# Side-chain replacements in a minibinder against a Nocardia SRPBCC family protein

The target was an SRPBCC family protein from Nocardia.

Target sequence: MGSASVTIANGCRRMRWVRRTSGGLPAAQGEVWALVSDLARYGEWLPWHDRWLRELPKPLLPGRCAVQQVTVFGSIHTIEWTITELAPPSDLRLATLGQHGLLLSFTTQVRPIDDGRSAVTLEVQLDGPMLNRVGTFAIESVVADEFEKALSQLDKLVSGSC

Starting minibinder sequence: DPISRLIKEAKEVLEIIKKSDDPEDRELIAATIIVHNSAYNKLAAKNPASEEEIEEFEEVLKELYEEWKKRQ

A model of the two together, with the target as the first chain:
Amino acid sequence: MGSASVTIANGCRRMRWVRRTSGGLPAAQGEVWALVSDLARYGEWLPWHDRWLRELPKPLLPGRCAVQQVTVFGSIHTIEWTITELAPPSDLRLATLGQHGLLLSFTTQVRPIDDGRSAVTLEVQLDGPMLNRVGTFAIESVVADEFEKALSQLDKLVSGSC
Amino acid sequence: DPISRLIKEAKEVLEIIKKSDDPEDRELIAATIIVHNSAYNKLAAKNPASEEEIEEFEEVLKELYEEWKKRQ
């Protein structure tokens, strides 16, 4: 469920846009967490992920960095992530200060539903002055589809691992 | 109707662009064209656009492209 808000800072309009999508998976929290927190496995379930451009940090810790190549909106981009939250077995957040003042974060949350089932929530946040010149409904339409595909791939991975 | 909403947004963005003289907007206009075309393709795959919607969307993209060309 996407949302947008506008703020004024130093006389400039900034828009903050957030999209969250949740899905239930037929696997326990620990099993799902092991999958979604393993950055090396992003290519198996995140359709925008192309590759990591540098060796991933070992161990993953807040403050450490990873460099991702992605394809979004038909274009290749490089994202320099910092790990800003890591709380096993439930929360991982990556964030960057993007070009031209764009702030970007990607959050993955895992919560138990019951024995043997978990909810995964994917969240992206964009914050910057240029969003009104691109269109937040158009962004929402593309991101929502990508997130649903990602959750579908996660379901296949946990269902087919038996 | 999601396609009508997309077209309305594209027209609003076009009006914002037309009021700006910033030559650095060229990259943002290109991003706008790409994002809206991507959104259109995904929405139309779920619910085909009417002939009127197709024509309106193509016209807005054409105008965005003309604004992109003006900025070199």
């Amino acid at each position: 469920m996407g949302s947008a808000s506008v703020t004024i800072a130093n006389g400039c309009r900034r828009m903050r846009w957030v999209r969250r999508t949740s899905g239930g998976l037929p696997a326990a929290q620990g099993e799902v967490w092991a999958l979604v927190s393993d950055l090396a496995r992003y290519g198996e379930w995140l359709p925008w992920h192309d590759r990591w451009l540098r060796e991933l940090p070992k161990p993953l810790l807040p403050g450490r960095c990873a460099v991702q190549q992605v394809t979004v909106f038909g274009s290749i981009h490089t994202i320099e992530w910092t790990i800003t939250e890591l709380a096993p077995p439930s929360d991982l957040r990556l964030a960057t200060l993007g070009q031209h003042g764009l702030l970007l974060s990607f959050t993955t949350q895992v919560r138990p539903i019951d024995d043997g089932r978990s909810a995964v929530t994917l969240e992206v946040q964009l914050d910057g002055p240029m969003l009104n010149r691109v269109g937040t409904f158009a962004i929402e339409s593309v991101v929502a589809d990508e997130f649903e595909k990602a959750l579908s791939q996660l379901d296949k991975l946990v269902s087919g691992s038996c | 109707d999601p396609i009508s909403r997309l077209i309305k947004e594209a027209k609003e963005v076009l009006e914002i662009i037309k009021k700006s003289d910033d030559p650095e907007d060229r990259e943002l206009i290109a991003a706008t064209i790409i994002v809206h075309n991507s959104a259109y393709n995904k929405l139309a795959a779920k619910n085909p656009a009417s002939e009127e919607e197709i024509e309106e969307f193509e016209e807005v993209l054409k105008e965005l492209y003309e604004e992109w060309k003006k900025r070199q």

Every structure described here, and every gain, loss or lack of change in binding, was computed rather than measured.

1. Replacing Pro2 with Ala, at the start of the binder's first helix, was predicted to be neutral. Proline only grazed the target's Phe137, and alanine did the same, so there was apparently little at stake. The starting design remained the parent sequence.

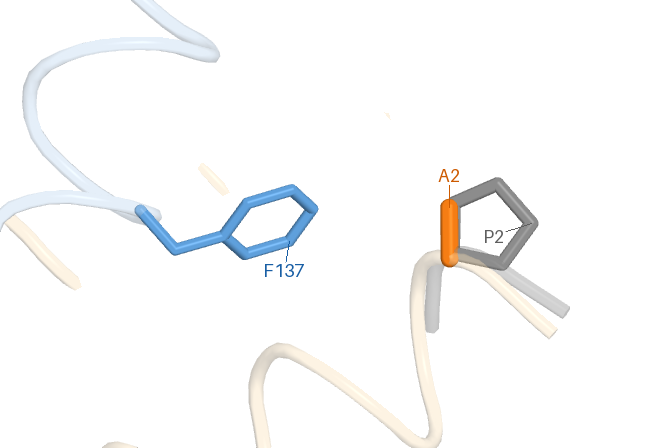
Pro2 to Ala, with the old side chain in gray, the new one in orange and the target's Phe137 in blue. These views use one predicted model apiece and draw its polar contacts as dashes; some don't hold up in repeat predictions, and the text doesn't count them.

2. Leu6 to Phe in the first helix, together with His36 to Tyr in the second, was predicted to impair binding severely. In the parent sequence, Leu6 lay against the target's Phe137 and Ala138, while His36 touched that same alanine and hydrogen-bonded to the target backbone at Val134. The candidate could not be placed reliably on the target and was dropped. Larger rings may have crowded this patch, but either replacement could have been responsible.

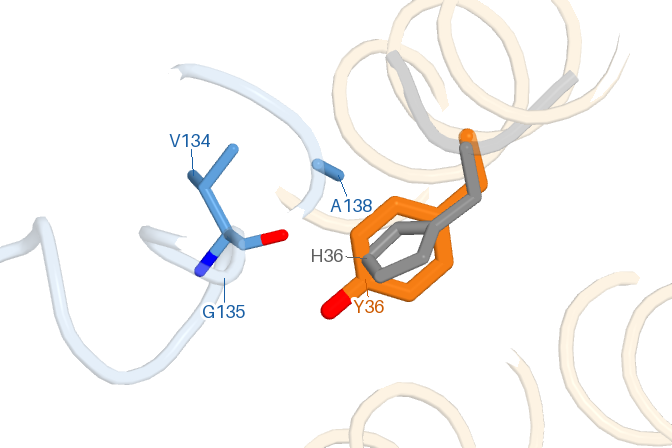
His36 to Tyr, with the candidate laid onto the parent's pose beside target residues Val134, Gly135 and Ala138.

3. A candidate combining Glu9 to Thr in the first helix with Leu43 to His in the second scored far below the parent sequence. Glu9 had rested on the target's Gly135 and Phe137 and hydrogen-bonded to the backbone of Thr136, Phe137 and Ala138, while the binder's Leu43 had contacted the target's Ser141. No dependable binding mode emerged, and the pair was discarded. Threonine is probably too short to reach that backbone, although the histidine may also have contributed.

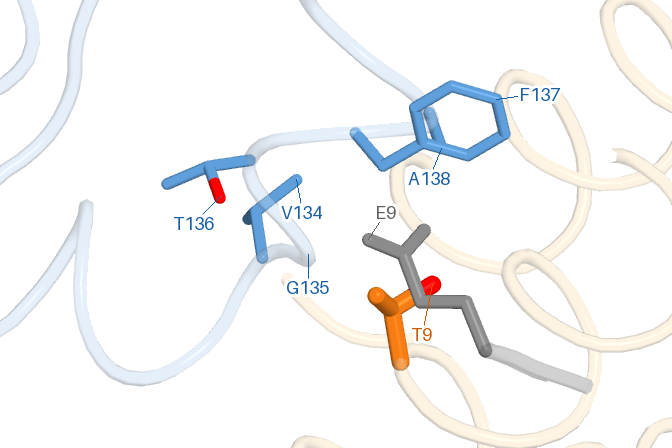
Glu9 to Thr, shown with target residues Val134 through Ala138.

4. Lys42 to Val, in the second helix, was predicted to improve binding. The lysine had touched the target's Val142 and formed salt bridges with Asp145 and Glu146, but it also sat near the positive charge of the target's Lys149. Valine simply rested against Asp145. Exposed salt bridges are often worth little, so removing the repulsion and a long, flexible side chain plausibly outweighed their loss. This candidate became the parent sequence.

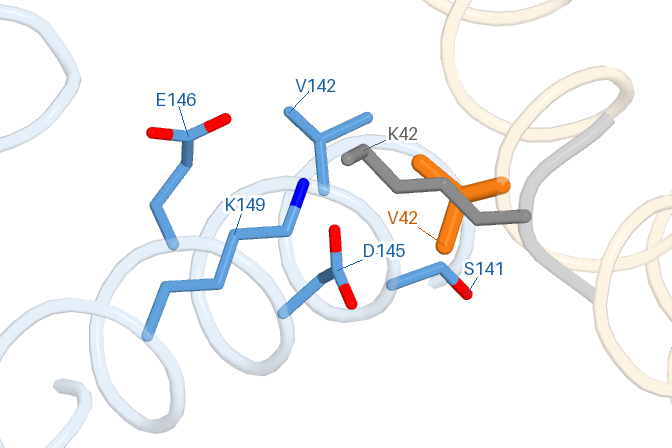
Lys42 to Val, with the target's Ser141, Val142, Asp145, Glu146 and Lys149.

5. Changing Arg5 to Lys in the first helix left predicted binding about where it was. Both side chains lay against the target's Phe137, and both offer an aromatic ring a stretch of hydrocarbon ending in a positive charge. Arg5 was kept.

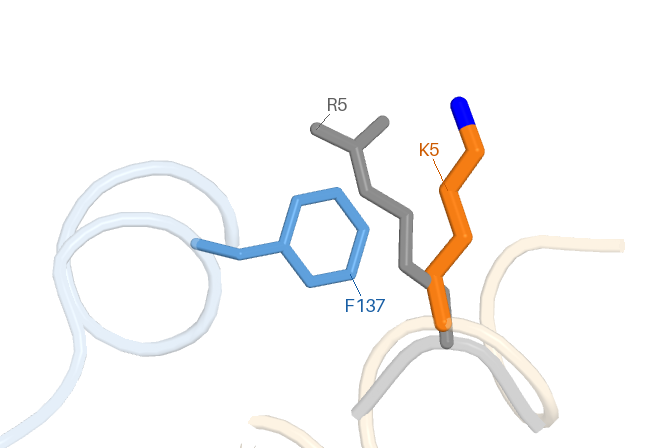
Arg5 to Lys beside the target's Phe137.

6. Leu28 to Ile and Ala31 to Leu, about a turn apart on the second helix, were together predicted to be beneficial. Ile28 preserved the leucine's contact with the target's Met130 and added Arg133. Ala31 had made no consistent contact, whereas Leu31 reached the target's Val134. Fuller coverage of this largely nonpolar patch was the likely reason, though the gain could not be assigned to either replacement alone. Both entered the parent sequence.

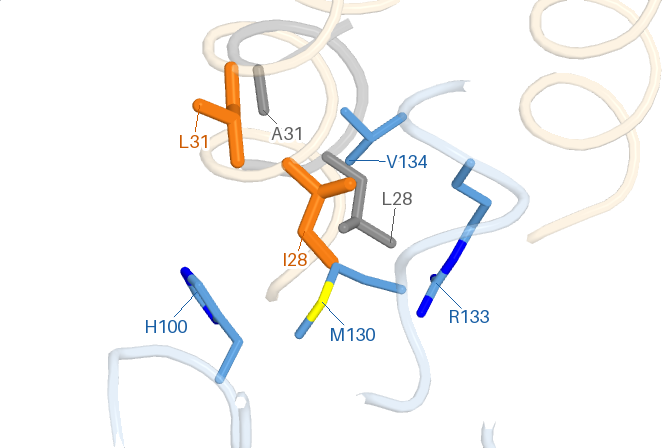
Leu28 to Ile and Ala31 to Leu, with target residues His100, Met130, Arg133 and Val134.

7. With Thr32 to Lys and Ile34 to Leu, both in the second helix, the candidate scored below the parent sequence. Lys32 kept the threonine's hydrogen bond to the backbone of the target's Arg133 and its contact with Val134, but also pressed against the arginine. Ile34 had sat against the target's Phe73, whereas leucine only brushed Phe73 and Ser75. The binder's Ile16 also lost contact with the target's Asn132. Placing lysine beside arginine may have been costly, but the effects were not separated, and neither replacement was kept.

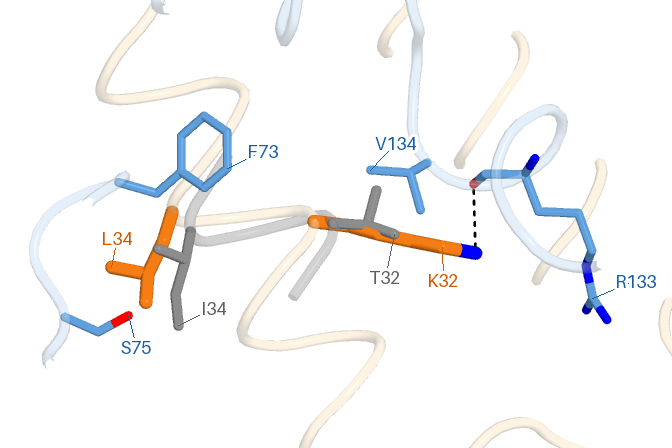
Thr32 to Lys and Ile34 to Leu, with the target's Phe73, Ser75, Arg133 and Val134.

8. Glu9 to Tyr, made on its own, was predicted to be strongly deleterious, and the candidate had no trustworthy placement on the target. Glutamate had hydrogen-bonded to the backbone of Thr136, Phe137 and Ala138 at the start of a target helix, where exposed amide groups favor a compact acceptor. A bulky phenol presumably could not fit there and cap the helix in the same way. Glu9 stayed.

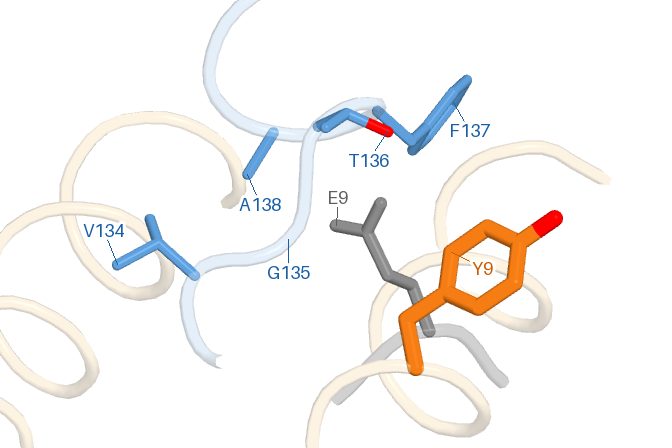
Glu9 to Tyr alongside target residues Val134 through Ala138.

9. Replacing Ala39 with Val in the second helix was predicted to impair binding greatly. The alanine's methyl group had sat directly against the target's Ala138. The candidate gave no reliable complex to inspect, but the simplest reading was that the two helices approach too closely here to admit a branched side chain. The parent sequence was unchanged.

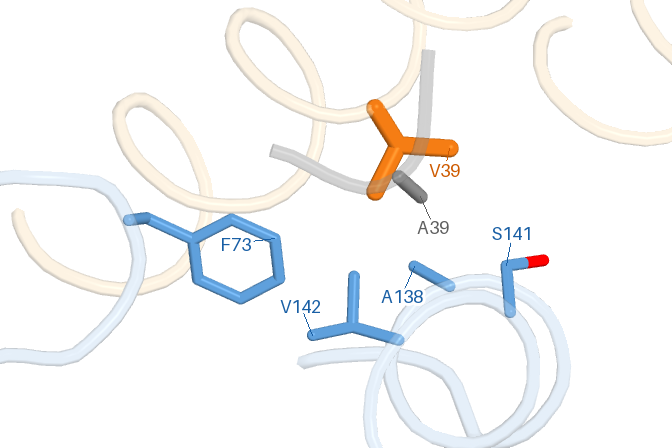
Ala39 to Val, with the target's Phe73, Ala138, Ser141 and Val142.

10. Glu9 to Gln scored about level with the parent sequence. Glutamine still lay on the target's Gly135 and Phe137 and bonded to the Phe137 backbone, although the bonds to Thr136 and Ala138 were gone. The target's Val134 also lost its contact with the binder's Leu31 and its hydrogen bond to His36. That these losses were tolerated suggested that glutamate's shape and some backbone bonding mattered more than its charge. The replacement was not adopted.

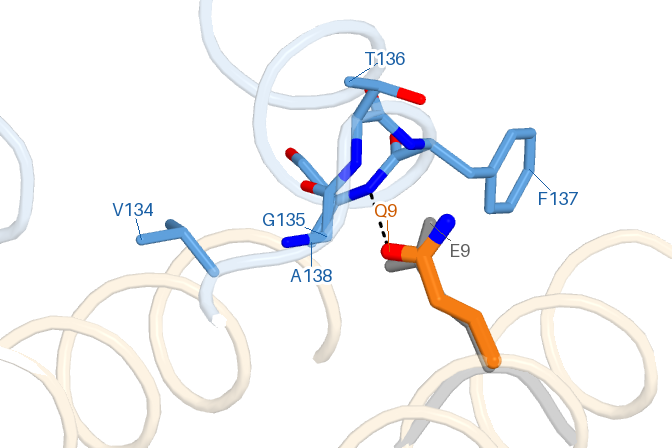
Glu9 to Gln, drawn with the target segment from Val134 to Ala138.

11. Arg5 to Val made no appreciable difference to predicted binding. Valine contacted the target's Phe137, as arginine and lysine had, so this position seemed to need neither length nor a positive charge, just some hydrocarbon next to the ring. The parent sequence retained arginine.

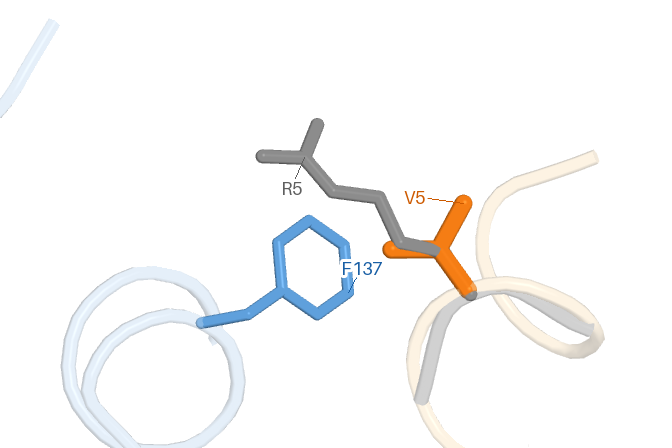
Arg5 to Val next to the target's Phe137.

12. The candidate carrying Ile34 to Gly, in the second helix, scored above the parent sequence. Isoleucine had rested on the target's Phe73, which glycine hardly reached. Elsewhere, the binder's Ile17, Leu31 and Leu43 gained contacts with the target's Arg133, Phe73 and Phe137, respectively, while the binder's Ser38 left Phe73 and its Lys46 lost a salt bridge to the target's Asp145. Glycine usually destabilizes a helix, but removing the side chain may have let the binder settle differently on the target. This became the new parent sequence.

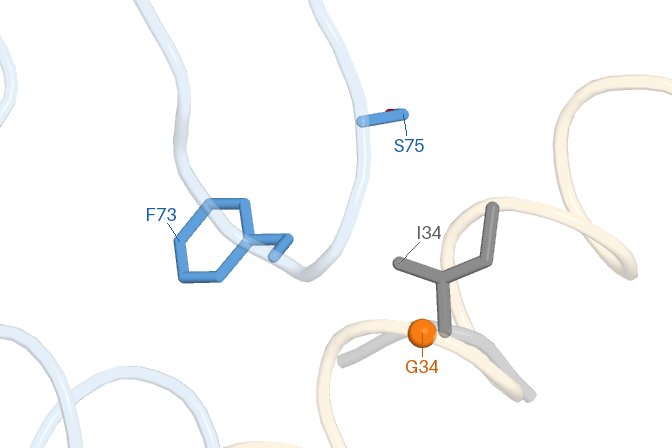
Ile34 to Gly, with target residues Phe73 and Ser75.

13. Lys46 to Ser, near the end of the second helix, was predicted to be neutral. In this parent sequence the lysine only skimmed the target's Asp145 and Glu148, and serine made no persistent contact. With the salt bridge already gone, there was probably little left to lose. Lys46 was retained.

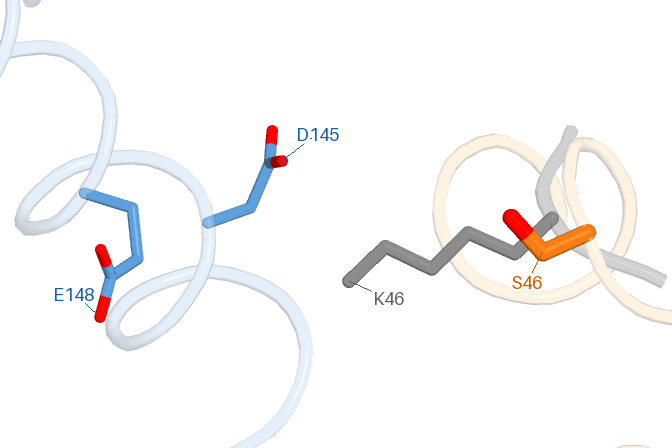
Lys46 to Ser, with the target's Asp145 and Glu148.

14. Exchanging Ile17 for Trp in the first helix left predicted binding essentially unchanged. Tryptophan maintained the contact with the target's Arg133 and added a hydrogen bond to its backbone. However, the binder's Ile16 came away from the target's Asn132, and its Ile28 from Arg133, so gains and losses may have cancelled. The candidate was set aside.

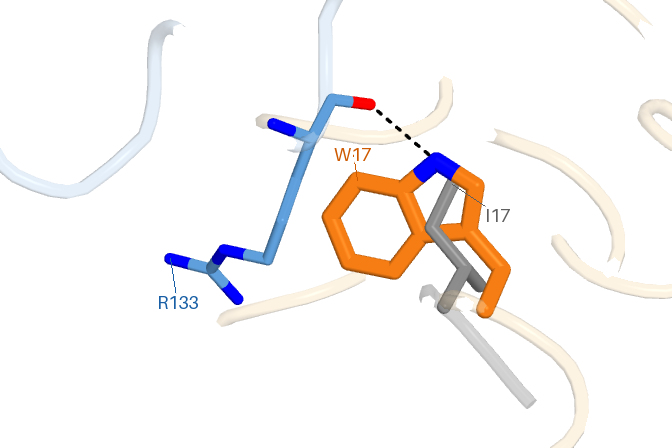
Ile17 to Trp beside the target's Arg133.

15. Leu31 to Ile scored on a par with the parent sequence. Leucine had lain against the target's Phe73 and Val134, whereas isoleucine made only glancing contact with those residues and His77. The binder's Val35 also lost touch with Val134. The contacts did not explain why this looser packing carried no evident penalty. Leu31 stayed in place.

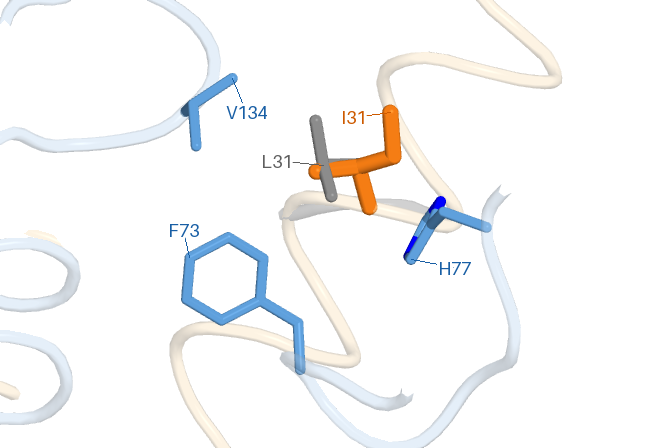
Leu31 to Ile, with target residues Phe73, His77 and Val134.

16. Pro2 to Val and Ile17 to Glu, at opposite ends of the first helix, were jointly predicted to have little effect. Valine, like proline, scarcely met the target's Phe137. Glu17 traded nonpolar contact with the target's Arg133 for a salt bridge, while the binder's Ile16 lost the target's Asn132. The new charge pair may have done no more than offset the lost packing. Neither replacement was carried forward.

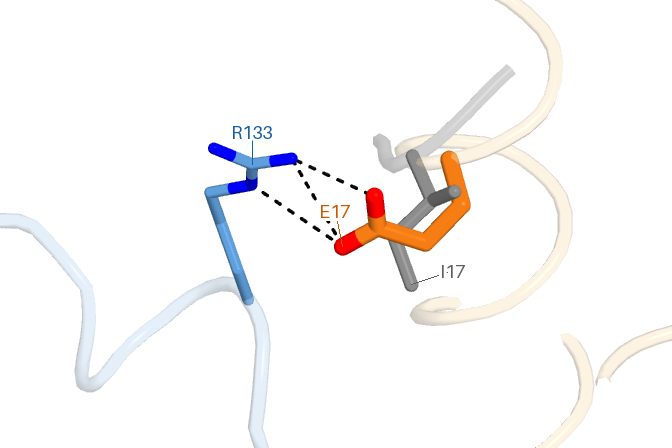
Ile17 to Glu, shown with the target's Arg133.

17. Ser20 to Tyr, in the loop after the first helix, was predicted neither to improve nor to impair binding. Serine had been in marginal contact with the target's Arg133, and tyrosine found no lasting partner, which suggested a position outside the main interface. The hydrogen bond from the binder's Thr32 moved along the target backbone from Arg133 to Val134, and the binder's Glu27 lost its bond to the target's His100. Ser20 was kept.

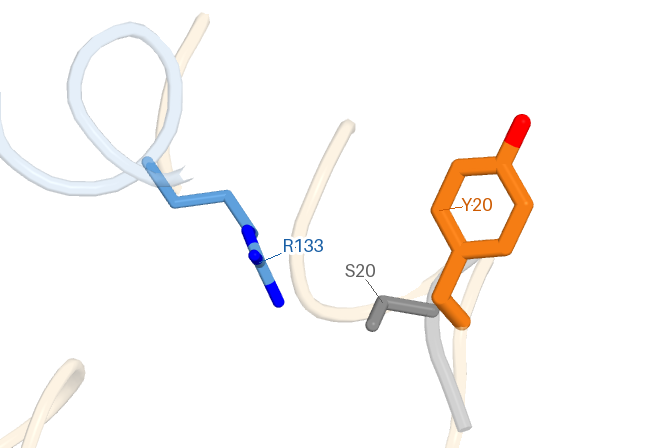
Ser20 to Tyr, with the target's Arg133.

The best design overall was candidate 12, which carried Leu28 to Ile, Ala31 to Leu, Ile34 to Gly and Lys42 to Val. It scored far above the starting design, and its interface was predicted with confidence.

Final sequence: DPISRLIKEAKEVLEIIKKSDDPEDREIIALTIGVHNSAYNVLAAKNPASEEEIEEFEEVLKELYEEWKKRQ

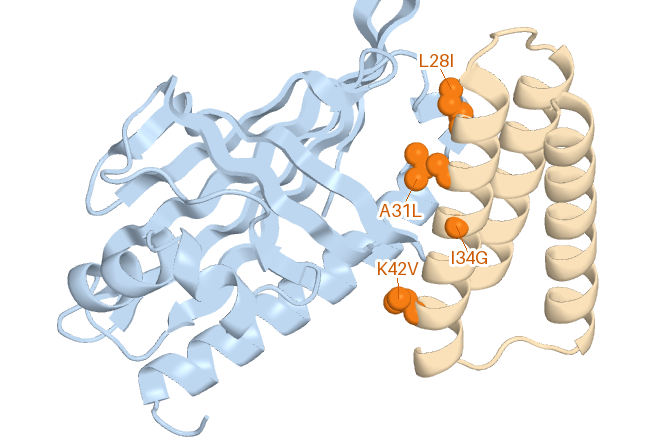
The whole final complex, with the target in pale blue, the binder in pale orange and the side chains that differ from the start as orange spheres.

Taken together, the predictions favored a pair of helices fitted closely around the target's Met130 to Asp145 segment. At binder position 9 they favored a side chain able to hydrogen-bond to the backbone at the start of the target helix, with glutamate and glutamine both serving. Nearby, the binder's Leu6, Val35, His36 and small Ala39 surrounded the target's Ala138, while Thr32 and His36 of the binder bonded to the target backbone at Arg133 and Val134. The binder's Asp25 paired with the target's Arg133, although neither Asp25 nor Val35 was ever varied.

Around this core, the predictions favored aliphatic side chains at binder positions 28 and 31, facing the target's Met130, Arg133, Val134 and Phe73. They also preferred glycine to isoleucine at position 34, and valine to lysine at position 42, near the target's Lys149. Binder positions 2, 5, 17, 20 and 46 tolerated the replacements tried without benefiting, even when a hydrogen bond or salt bridge was added. The clearest things to avoid for predicted binding were a bulky ring at position 9 and a branched side chain at position 39. Larger aromatics at 6 and 36, threonine at 9 with histidine at 43, and lysine at 32 with leucine at 34 were also disfavored, though these were examined only as pairs.